Interviewer: What surface of the target does the binder cover?

Designer: The target is a lasso peptide biosynthesis B2 protein from Chitinophagia, possibly a single domain of it. The binder, a nanobody, covers a loop near the start of the chain, neighbouring strands and parts of the flanking helices.

Interviewer: Here is the target sequence: MGKPVDLHYQISDPSADQLTTLRAVKLALSRCHRYVPWNTECYTQALTARIMLRRRQIPMLLFVGFKKQEAGPLQGHAWTSCGSYILTGYRADLSSYSINGCFL

And the starting nanobody: QVQLVETGGGLVQAGGSLRLSCAASGRGSRNLAKAWFRQAPGTEREFVALITSGGSTEYADSVKGRFVISRDNDKNMAYLQMNSLKSEDTAIYYCGAGWLYYGGNTQGPNAYGYWGQGTQVTVSS

Structure prediction before any mutation:
């Protein structure tokens, strides 16, 4: 899960060199999703991205959020960002999730 | 929940200036990209400018050199300084916020999941 941080915590946008690295990481995560037997759901992708970016010393935040459904349990989601940019867990409806955690 | 509130709209003569403010609140809102869009009657929302949490900016061609977007992360504010205003700039101005995805259309309104209620800017000749 990484180290919890304040929900107002902020990190810089990626540099041009870091963007090249992030492209490679994103591609690798897509390939791993197709070939690995273990679950590559949003949470697993976020933790994998954290490992890959920590090895490259690129800072990122991991968010955990939930949204209410009309019936049934809360729907959970995890995503990662580098500054204002999403690396994993993009959804068009992210704005419907209430953020409950933020981790380095 | 992220909330955005625009202020600073009003009536101004052509050639004049206005500064719009967008106050953001809510969990995660400081990391969101912030953008200004505008909408005149009978049109779709038009991209004006964006600023990322790290300060990178983009502008619509129609406002380059006249408008300056900025943000104050400590106050969780975004601003649009509008100079050399023209009658064509008359519109309701909206503050939008969202996480941008790599390879997406950062100037499209669908990139932004949170919106304010808008503030009217009217430029008289």
């Amino acid at each position: 899960m990484g180290k919890p941080v304040d929900l107002h915590y902020q990190i810089s946008d990626p540099s041009a060199d870091q963007l090249t690295t992030l492209r490679a990481v994103k591609l690798a995560l897509s390939r791993c999703h197709r070939y690995v037997p273990w679950n590559t759901e949003c949470y697993t992708q976020a933790l994998t991205a954290r490992i890959m970016l920590r090895r490259r010393q690129i800072p990122m935040l991991l968010f955990v959020g939930f949204k209410k459904q009309e019936a049934g349990p809360l729907q959970g989601h995890a995503w990662t960002s580098c500054g204002s940019y999403i690396l994993t867990g993009y959804r068009a409806d992210l704005s419907s999730y209430s953020i409950n955690g933020c981790f380095l | 929940q992220v909330q955005l509130v625009e202020t600073g709209g009003g009536l101004v003569q052509a050639g004049g200036s206005l500064r719009l403010s967008c106050a953001a609140s809510g969990r995660g809102s400081r990391n969101l990209a912030k953008a200004w869009f505008r909408q005149a009657p009978g049109t779709e929302r038009e991209f004006v400018a964006l600023i990322t949490s790290g300060g990178s900016t983009e502008y619509a061609d129609s406002v380059k050199g006249r408008f300056v977007i900025s943000r104050d992360n400590d106050k969780n504010m975004a601003y649009l300084q509008m100079n050399s205003l023209k009658s064509e700039d008359t519109a309701i101005y909206y503050c939008g916020a969202g996480w941008l995805y790599y390879g997406g259309n950062t100037q499209g309104p669908n990139a932004y999941g949170y919106w304010g209620q808008g503030t009217q800017v009217t430029v008289s000749s």

How should I read the comparisons?

Designer: All structures and outcomes here are computed predictions, judged at the interface, rather than measurements. Each mutant is compared with the parent sequence, the best design so far. Edits are always in the nanobody, which is numbered sequentially, without an antibody scheme.

Interviewer: What comes of Gly28Ala, Ser56Arg and Tyr101Asp?

Designer: The mutant ranks higher and becomes the parent sequence. In CDR3, Tyr101 rests against target Tyr90; Asp101 keeps that contact, adds Ile86 and forms a salt bridge with target Lys26. Ala28 in CDR1 gains a backbone hydrogen bond with target Leu7, and Arg56 in CDR2 bonds to target Pro14 and Tyr85. The charge pairing plausibly helps, but no edit is isolated.

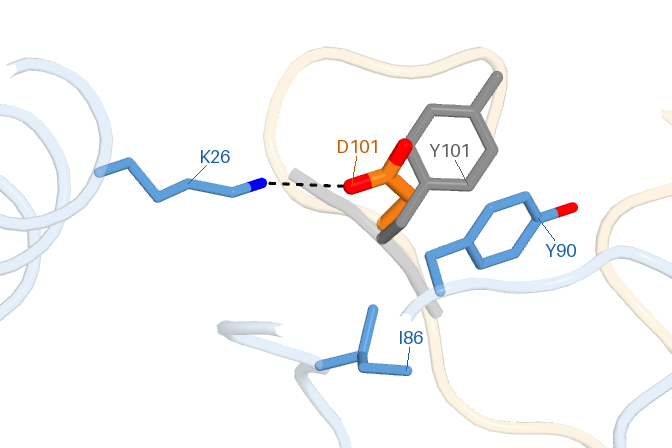
Tyr101Asp beside Lys26, Ile86 and Tyr90, with the old side chain gray, the new one orange and target residues blue. Each close-up shows one of several predicted models, with close polar atoms joined by dashes; the text counts only contacts that most of the models share.

Interviewer: And Trp99Asn, Leu100Val, Tyr102Ser and Tyr114Pro, all in CDR3?

Designer: The predicted effect is strongly negative, and no reliable complex emerges. In the parent sequence, these side chains cover target residues including Phe63, Trp79, Tyr85, Leu19 and Ser95. Shrinking them all probably removes too much buried surface.

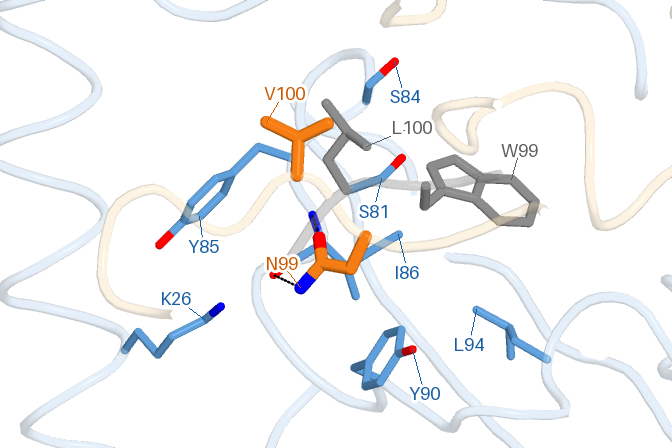
Trp99Asn and Leu100Val near target Ser84, Tyr85 and Ile86.

Interviewer: How about Arg27Leu, Ala28Ser and Tyr114Thr?

Designer: This mutant is inferior by the score. Leu27 and Ser28 retain the contacts with target Leu7 and add His8 and Phe63, respectively. Thr114 hydrogen-bonds to target Ser95 where the tyrosine lay against it. Binder Asn31 and Gly113 lose bonds to target Ile11 and Ser95, but with gains elsewhere, the cause is unclear.

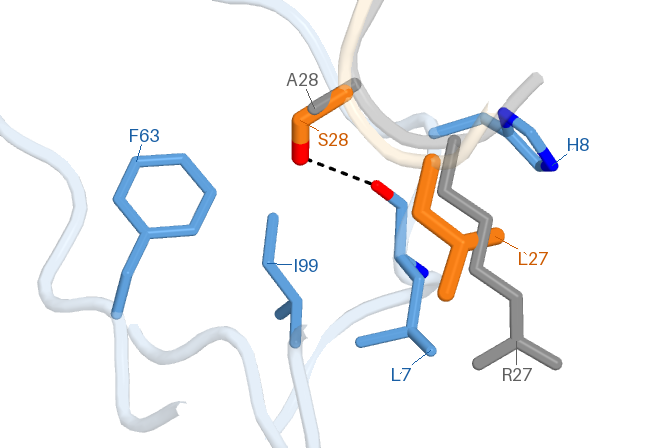
Ala28Ser and Arg27Leu near target Leu7, His8 and Phe63.

Interviewer: What about Gly26His, Arg27Phe, Ala28Met and Ala33Ser in CDR1?

Designer: It ranks lower. His26 finds no lasting partner, while Phe27 lies against target Leu7 and His8. Met28 reaches target Ile99 but gives up the backbone bond with Leu7. Ser33 bonds to target Ser84, as the alanine's backbone did, yet binder Asn31 loses bonds to Ile11 and Ser84. The added bulk may displace the loop.

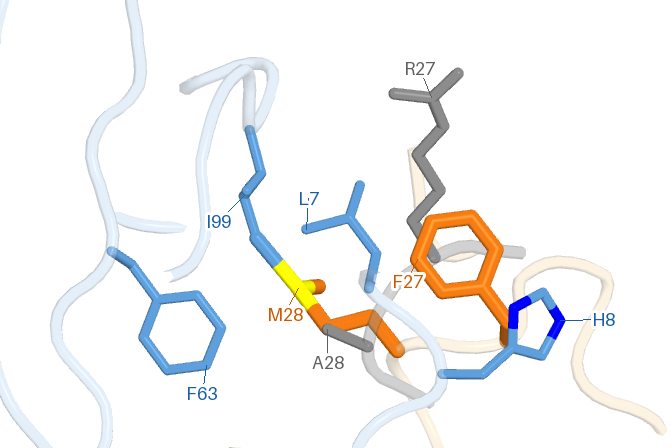
Ala28Met and Arg27Phe near target Leu7, His8 and Ile99.

Interviewer: Take Ala28Phe, Ala33Ser, Gly54Met and Arg56Glu.

Designer: That mutant is far inferior by the score, and its placement is uncertain. In the parent sequence, the backbones of Ala28 and Gly54 bond to target Leu7 and Asp13. Large side chains could crowd those close approaches, and Glu56 might be repelled by Asp13.

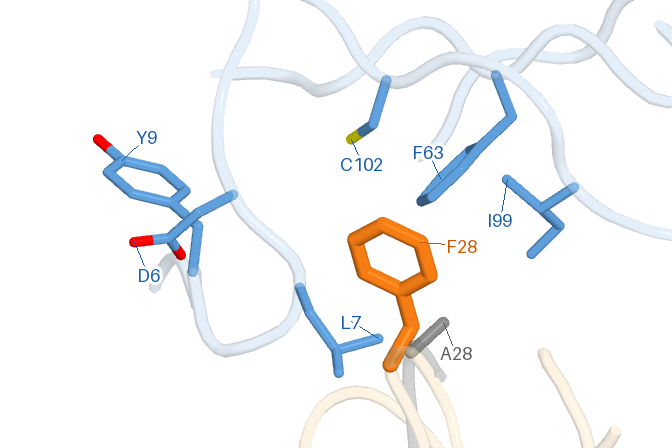
Ala28Phe among target Leu7, Tyr9, Phe63 and Ile99.

Interviewer: What does Asn105Asp do?

Designer: The ranking is essentially unchanged, so the parent sequence stays. Neither residue at this CDR3 position has a steady hold on the target, so the new charge apparently has nothing to pair with.

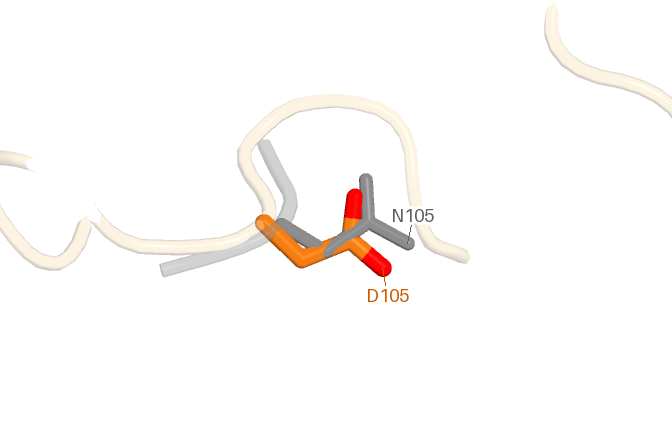
Asn105Asp, with no target residue close enough to be drawn.

Interviewer: And Ser29Val?

Designer: The predicted effect is about neutral, and the edit is not kept. Neither serine nor valine at this CDR1 site engages the target consistently. Elsewhere, binder Tyr102 merely trades contact with target Leu19 for Lys26.

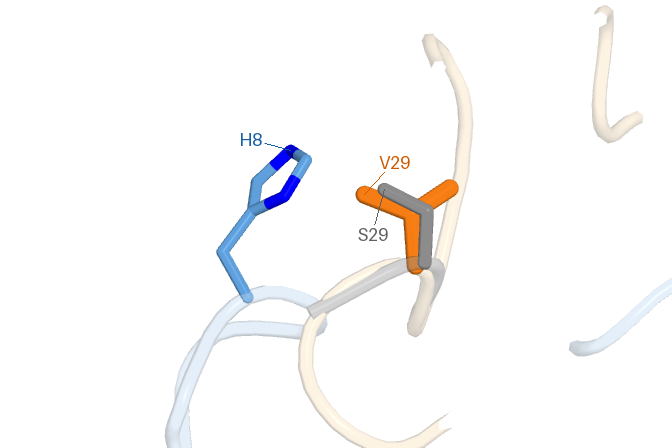
Ser29Val near target His8.

Interviewer: How do Arg30Leu, Thr52Asn, Leu100Glu and Asp101Tyr fare?

Designer: They rank far lower, with no trustworthy binding geometry. Arg30 only grazes the target, but Thr52 in CDR2 bonds to target Asp13, and Leu100 lies against target Tyr85 while its backbone pairs with Ser84 and Ile86. Glutamate could be costly in that snug spot, and Tyr101 cannot form the salt bridge.

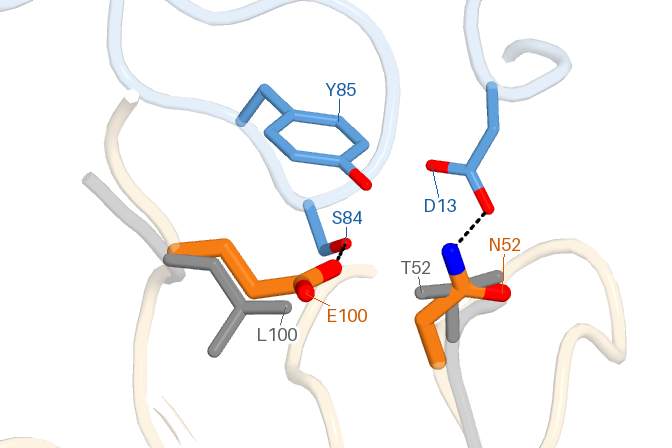
Leu100Glu and Thr52Asn near target Asp13, Ser84 and Tyr85.

Interviewer: Suppose the edits are Arg30Ser, Ala33Ser and Thr52Asn.

Designer: The predicted effect is strongly negative, leaving no dependable model of the complex. Arg30 has little contact to lose, and Ser33 appears in an earlier mutant that still docks. Suspicion therefore falls on replacing Thr52, which bonds to target Asp13 and touches Ser84 and Tyr85, though that edit is never made alone.

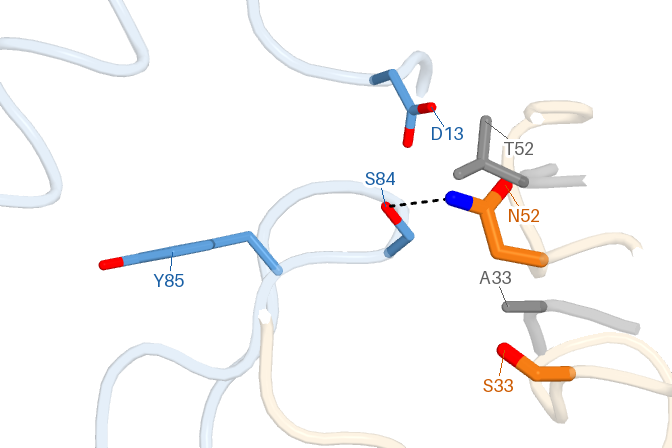
Thr52Asn and Ala33Ser near target Asp13, Ser84 and Tyr85.

Interviewer: What happens with Ala33Lys, Gly55Ser and Asp101Gly?

Designer: The mutant ranks far lower and cannot be placed with confidence. Ala33 sits close enough for its backbone to bond to target Ser84, so lysine may not fit. Gly55 only brushes target Asp13, while Gly101 has no side chain to offer target Lys26 or Tyr90.

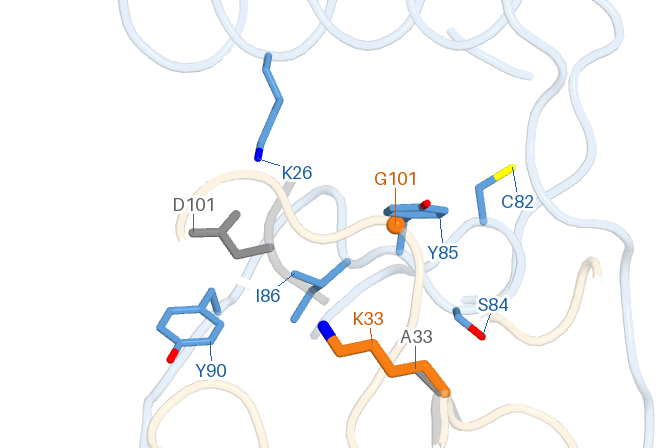
Asp101Gly and Ala33Lys overlaid on the parent pose, near target Lys26, Ser84 and Tyr90.

Interviewer: And Arg27Ser, Ala33Asn, Arg56Met and Asp101Thr?

Designer: By the score this is far inferior, and the docking is unresolved. The edits replace residues that meet target Leu7, Ser84, Tyr85 and Lys26. Threonine lacks the charge for a salt bridge, and asparagine may crowd position 33, but their shares cannot be separated.

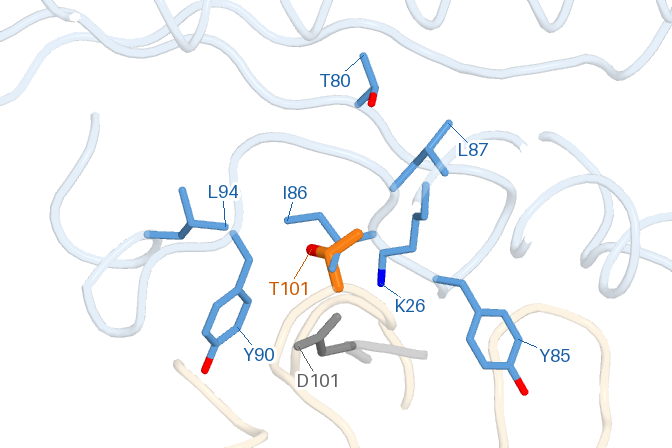
Asp101Thr overlaid on the parent pose, near target Lys26, Ile86 and Tyr90.

Interviewer: What about Arg27Met alone?

Designer: It ranks about level, so Arg27 stays. Methionine lies against target Leu7 just as arginine does, suggesting that this contact depends on a long side chain more than on charge.

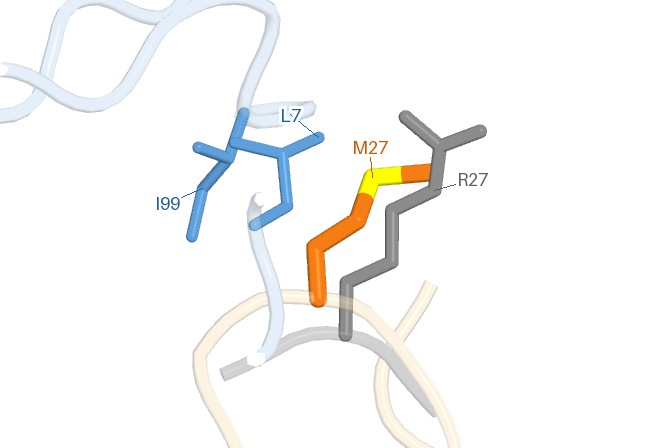
Arg27Met beside target Leu7 and Ile99.

Interviewer: And Trp99Val alone?

Designer: The predicted effect is negative. Tryptophan spans target Phe63, Trp79 and Ser84, whereas valine reaches only Ile86. Binder Ala33 and Thr52 also lose contacts with Ser84. Being hydrophobic is apparently not enough: this largely aromatic patch seems to need the broad ring.

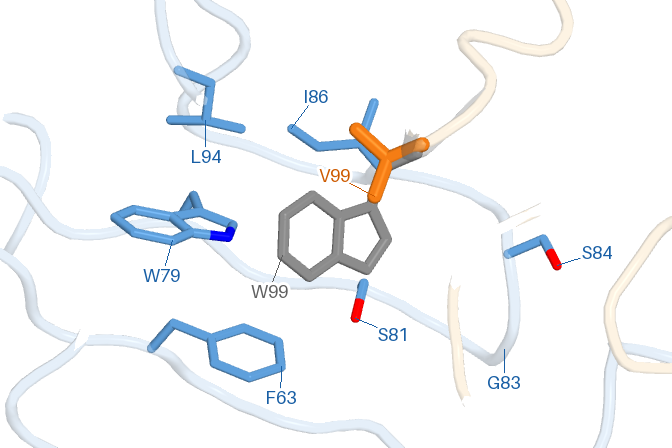
Trp99Val among target Phe63, Trp79, Ser84 and Ile86.

Interviewer: How does Tyr102Ile compare?

Designer: It is superior by the score and becomes the parent sequence. Tyrosine touches target Leu19, Arg23 and Tyr85 and hydrogen-bonds to Arg23. Isoleucine gives up that bond and Leu19, but nestles among Leu22, Arg23, Lys26, Tyr85, Ile86 and Leu87. Its backbone keeps a bond to Lys26 and gains one with Ile86. A compact, branched side chain seems to fit better between helix and strand.

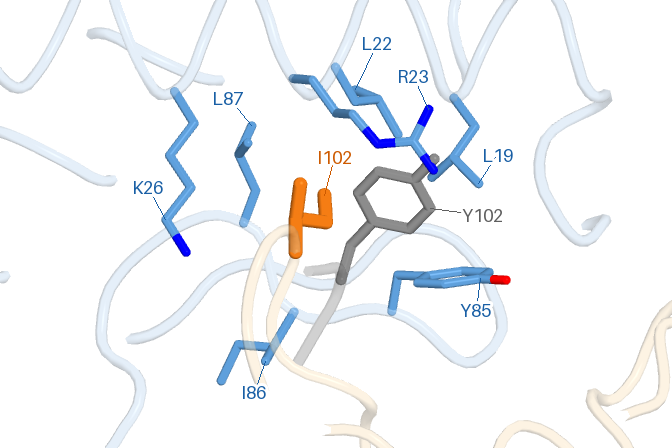
Tyr102Ile among target Leu22, Arg23, Lys26, Ile86 and Leu87.

Interviewer: What follows from Arg56Ser, Asp101Tyr and Ile102Phe?

Designer: The mutant ranks lower. Ser56 drops the bond to target Tyr85, and Tyr101 touches target Lys26 without pairing charges. Phe102 reaches target Leu19 but loses Arg23, Ile86 and isoleucine's backbone bonds. That fits the idea that a ring sits less well here, although the other edits may contribute.

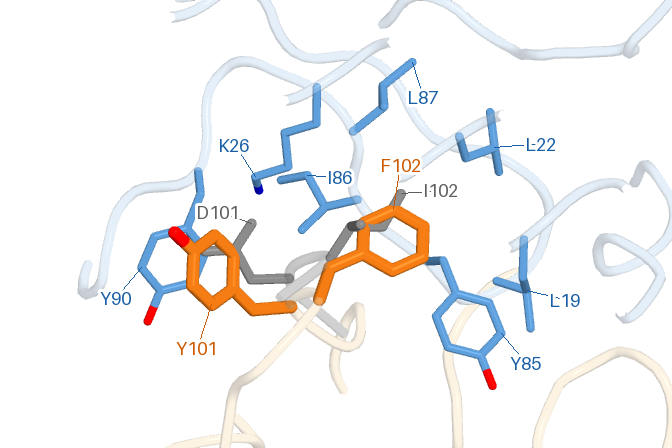
Ile102Phe and Asp101Tyr near target Leu22, Lys26, Leu87 and Tyr90.

Interviewer: Consider Leu32Tyr, Asp101Lys and Ile102Tyr.

Designer: The predicted effect is strongly negative, with no credible docked arrangement. Lys101 would put a positive charge beside target Lys26, and Tyr102 reverses the favorable isoleucine edit. Leu32 in CDR1 only skims target Ser84, so the role of its replacement is unclear.

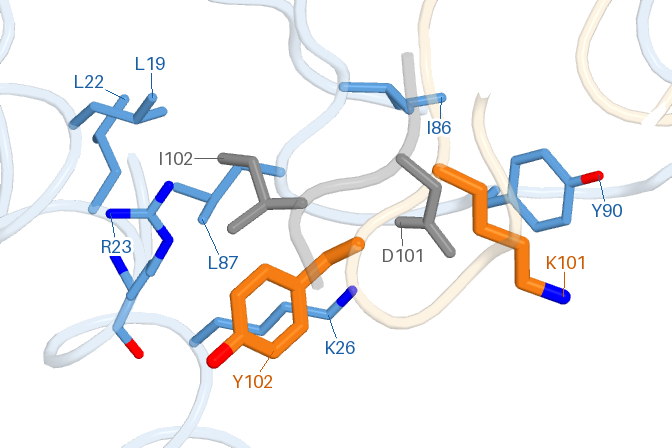
Ile102Tyr and Asp101Lys overlaid on the parent pose, near target Arg23, Lys26 and Tyr90.

Interviewer: What about Lys34Arg, Ser53Lys, Arg56Ser and Thr57Ala?

Designer: This mutant ranks higher and becomes the parent sequence. In CDR2, Ser53 bonds to target Asp13 and Ser84. Lys53 holds both through its backbone, while also bonding to target Gln10 and lying along Ile11. Positions 34 and 57 make no steady contact before or after, and Ser56 loses the bond to target Tyr85, so Arg56 appears dispensable. Lysine's reach is the likeliest explanation, though it is not isolated.

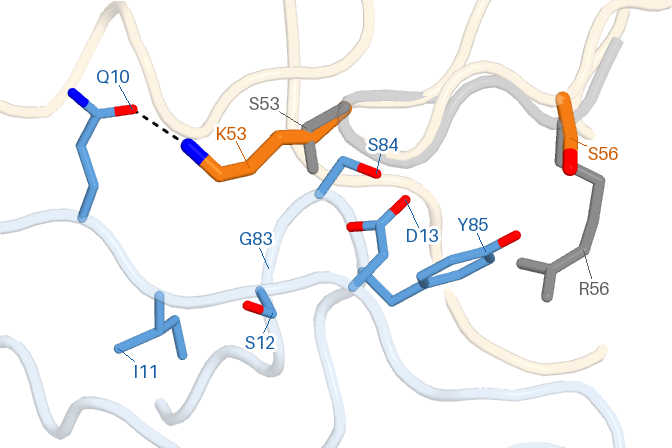
Ser53Lys and Arg56Ser near target Gln10, Ile11, Asp13 and Tyr85.

Interviewer: And Asn31Tyr, Lys53Ser, Asn105Asp and Asn110Asp?

Designer: It is inferior by the score. Tyr31 gains nonpolar contacts, including target Leu61 and Phe63, but loses asparagine's bond to the Ile11 backbone, and binder Ala28 lets go of target Leu7. Ser53 no longer reaches target Gln10 or Ile11. In CDR3, Asp110 loses a backbone bond to target Tyr90, while Asp105 stays unengaged. The extra packing apparently cannot offset these losses.

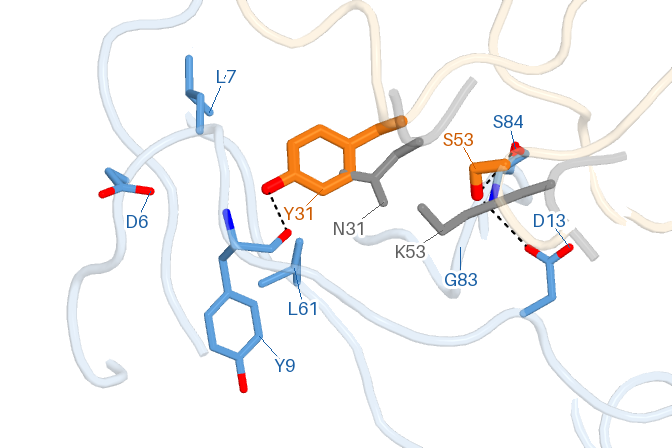
Asn31Tyr and Lys53Ser near target Leu7, Tyr9, Asp13 and Ser84.

Interviewer: Which design stands highest overall?

Designer: The one carrying Gly28Ala, Lys34Arg, Ser53Lys, Thr57Ala, Tyr101Asp and Tyr102Ile, with position 56 back to serine. It ranks far above the start, and its interface is predicted with confidence.

Its sequence is: QVQLVETGGGLVQAGGSLRLSCAASGRASRNLARAWFRQAPGTEREFVALITKGGSAEYADSVKGRFVISRDNDKNMAYLQMNSLKSEDTAIYYCGAGWLDIGGNTQGPNAYGYWGQGTQVTVSS

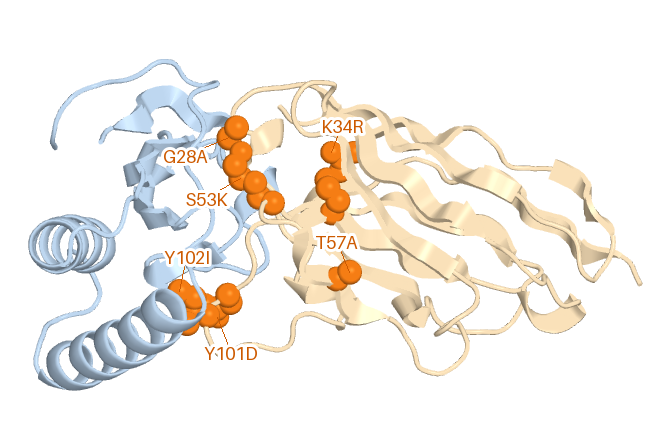
The final complex, with the target pale blue, the binder pale orange and side chains that differ from the start as orange spheres.

Interviewer: So what does this target want from a binder?

Designer: The predictions favor a CDR3 laid along target Ser84 to Ile86. Position 99 suits a broad aromatic against target Phe63 and Trp79, and position 102 a branched hydrophobic residue beside target Leu22 and Leu87; single edits support both. With less direct evidence, they favor Leu100 against target Tyr85 and an acidic residue at 101 facing target Lys26.

Along the target's early loop, they favor a small residue at 28 for backbone bonding with Leu7, Asn31 for the backbones of Tyr9 and Ile11, Thr52 and Gly54 for Asp13, and a long polar side chain at 53 reaching Gln10. Binder positions 27, 29 and 105 tolerate the single edits tried, without gain.

The predictions disfavor shrinking Trp99 or returning to a ring at 102. More tentatively, since these edits come in groups, avoid bulk at 28, 33 and 54, asparagine at 52, and charge that is negative at 100 or positive at 101.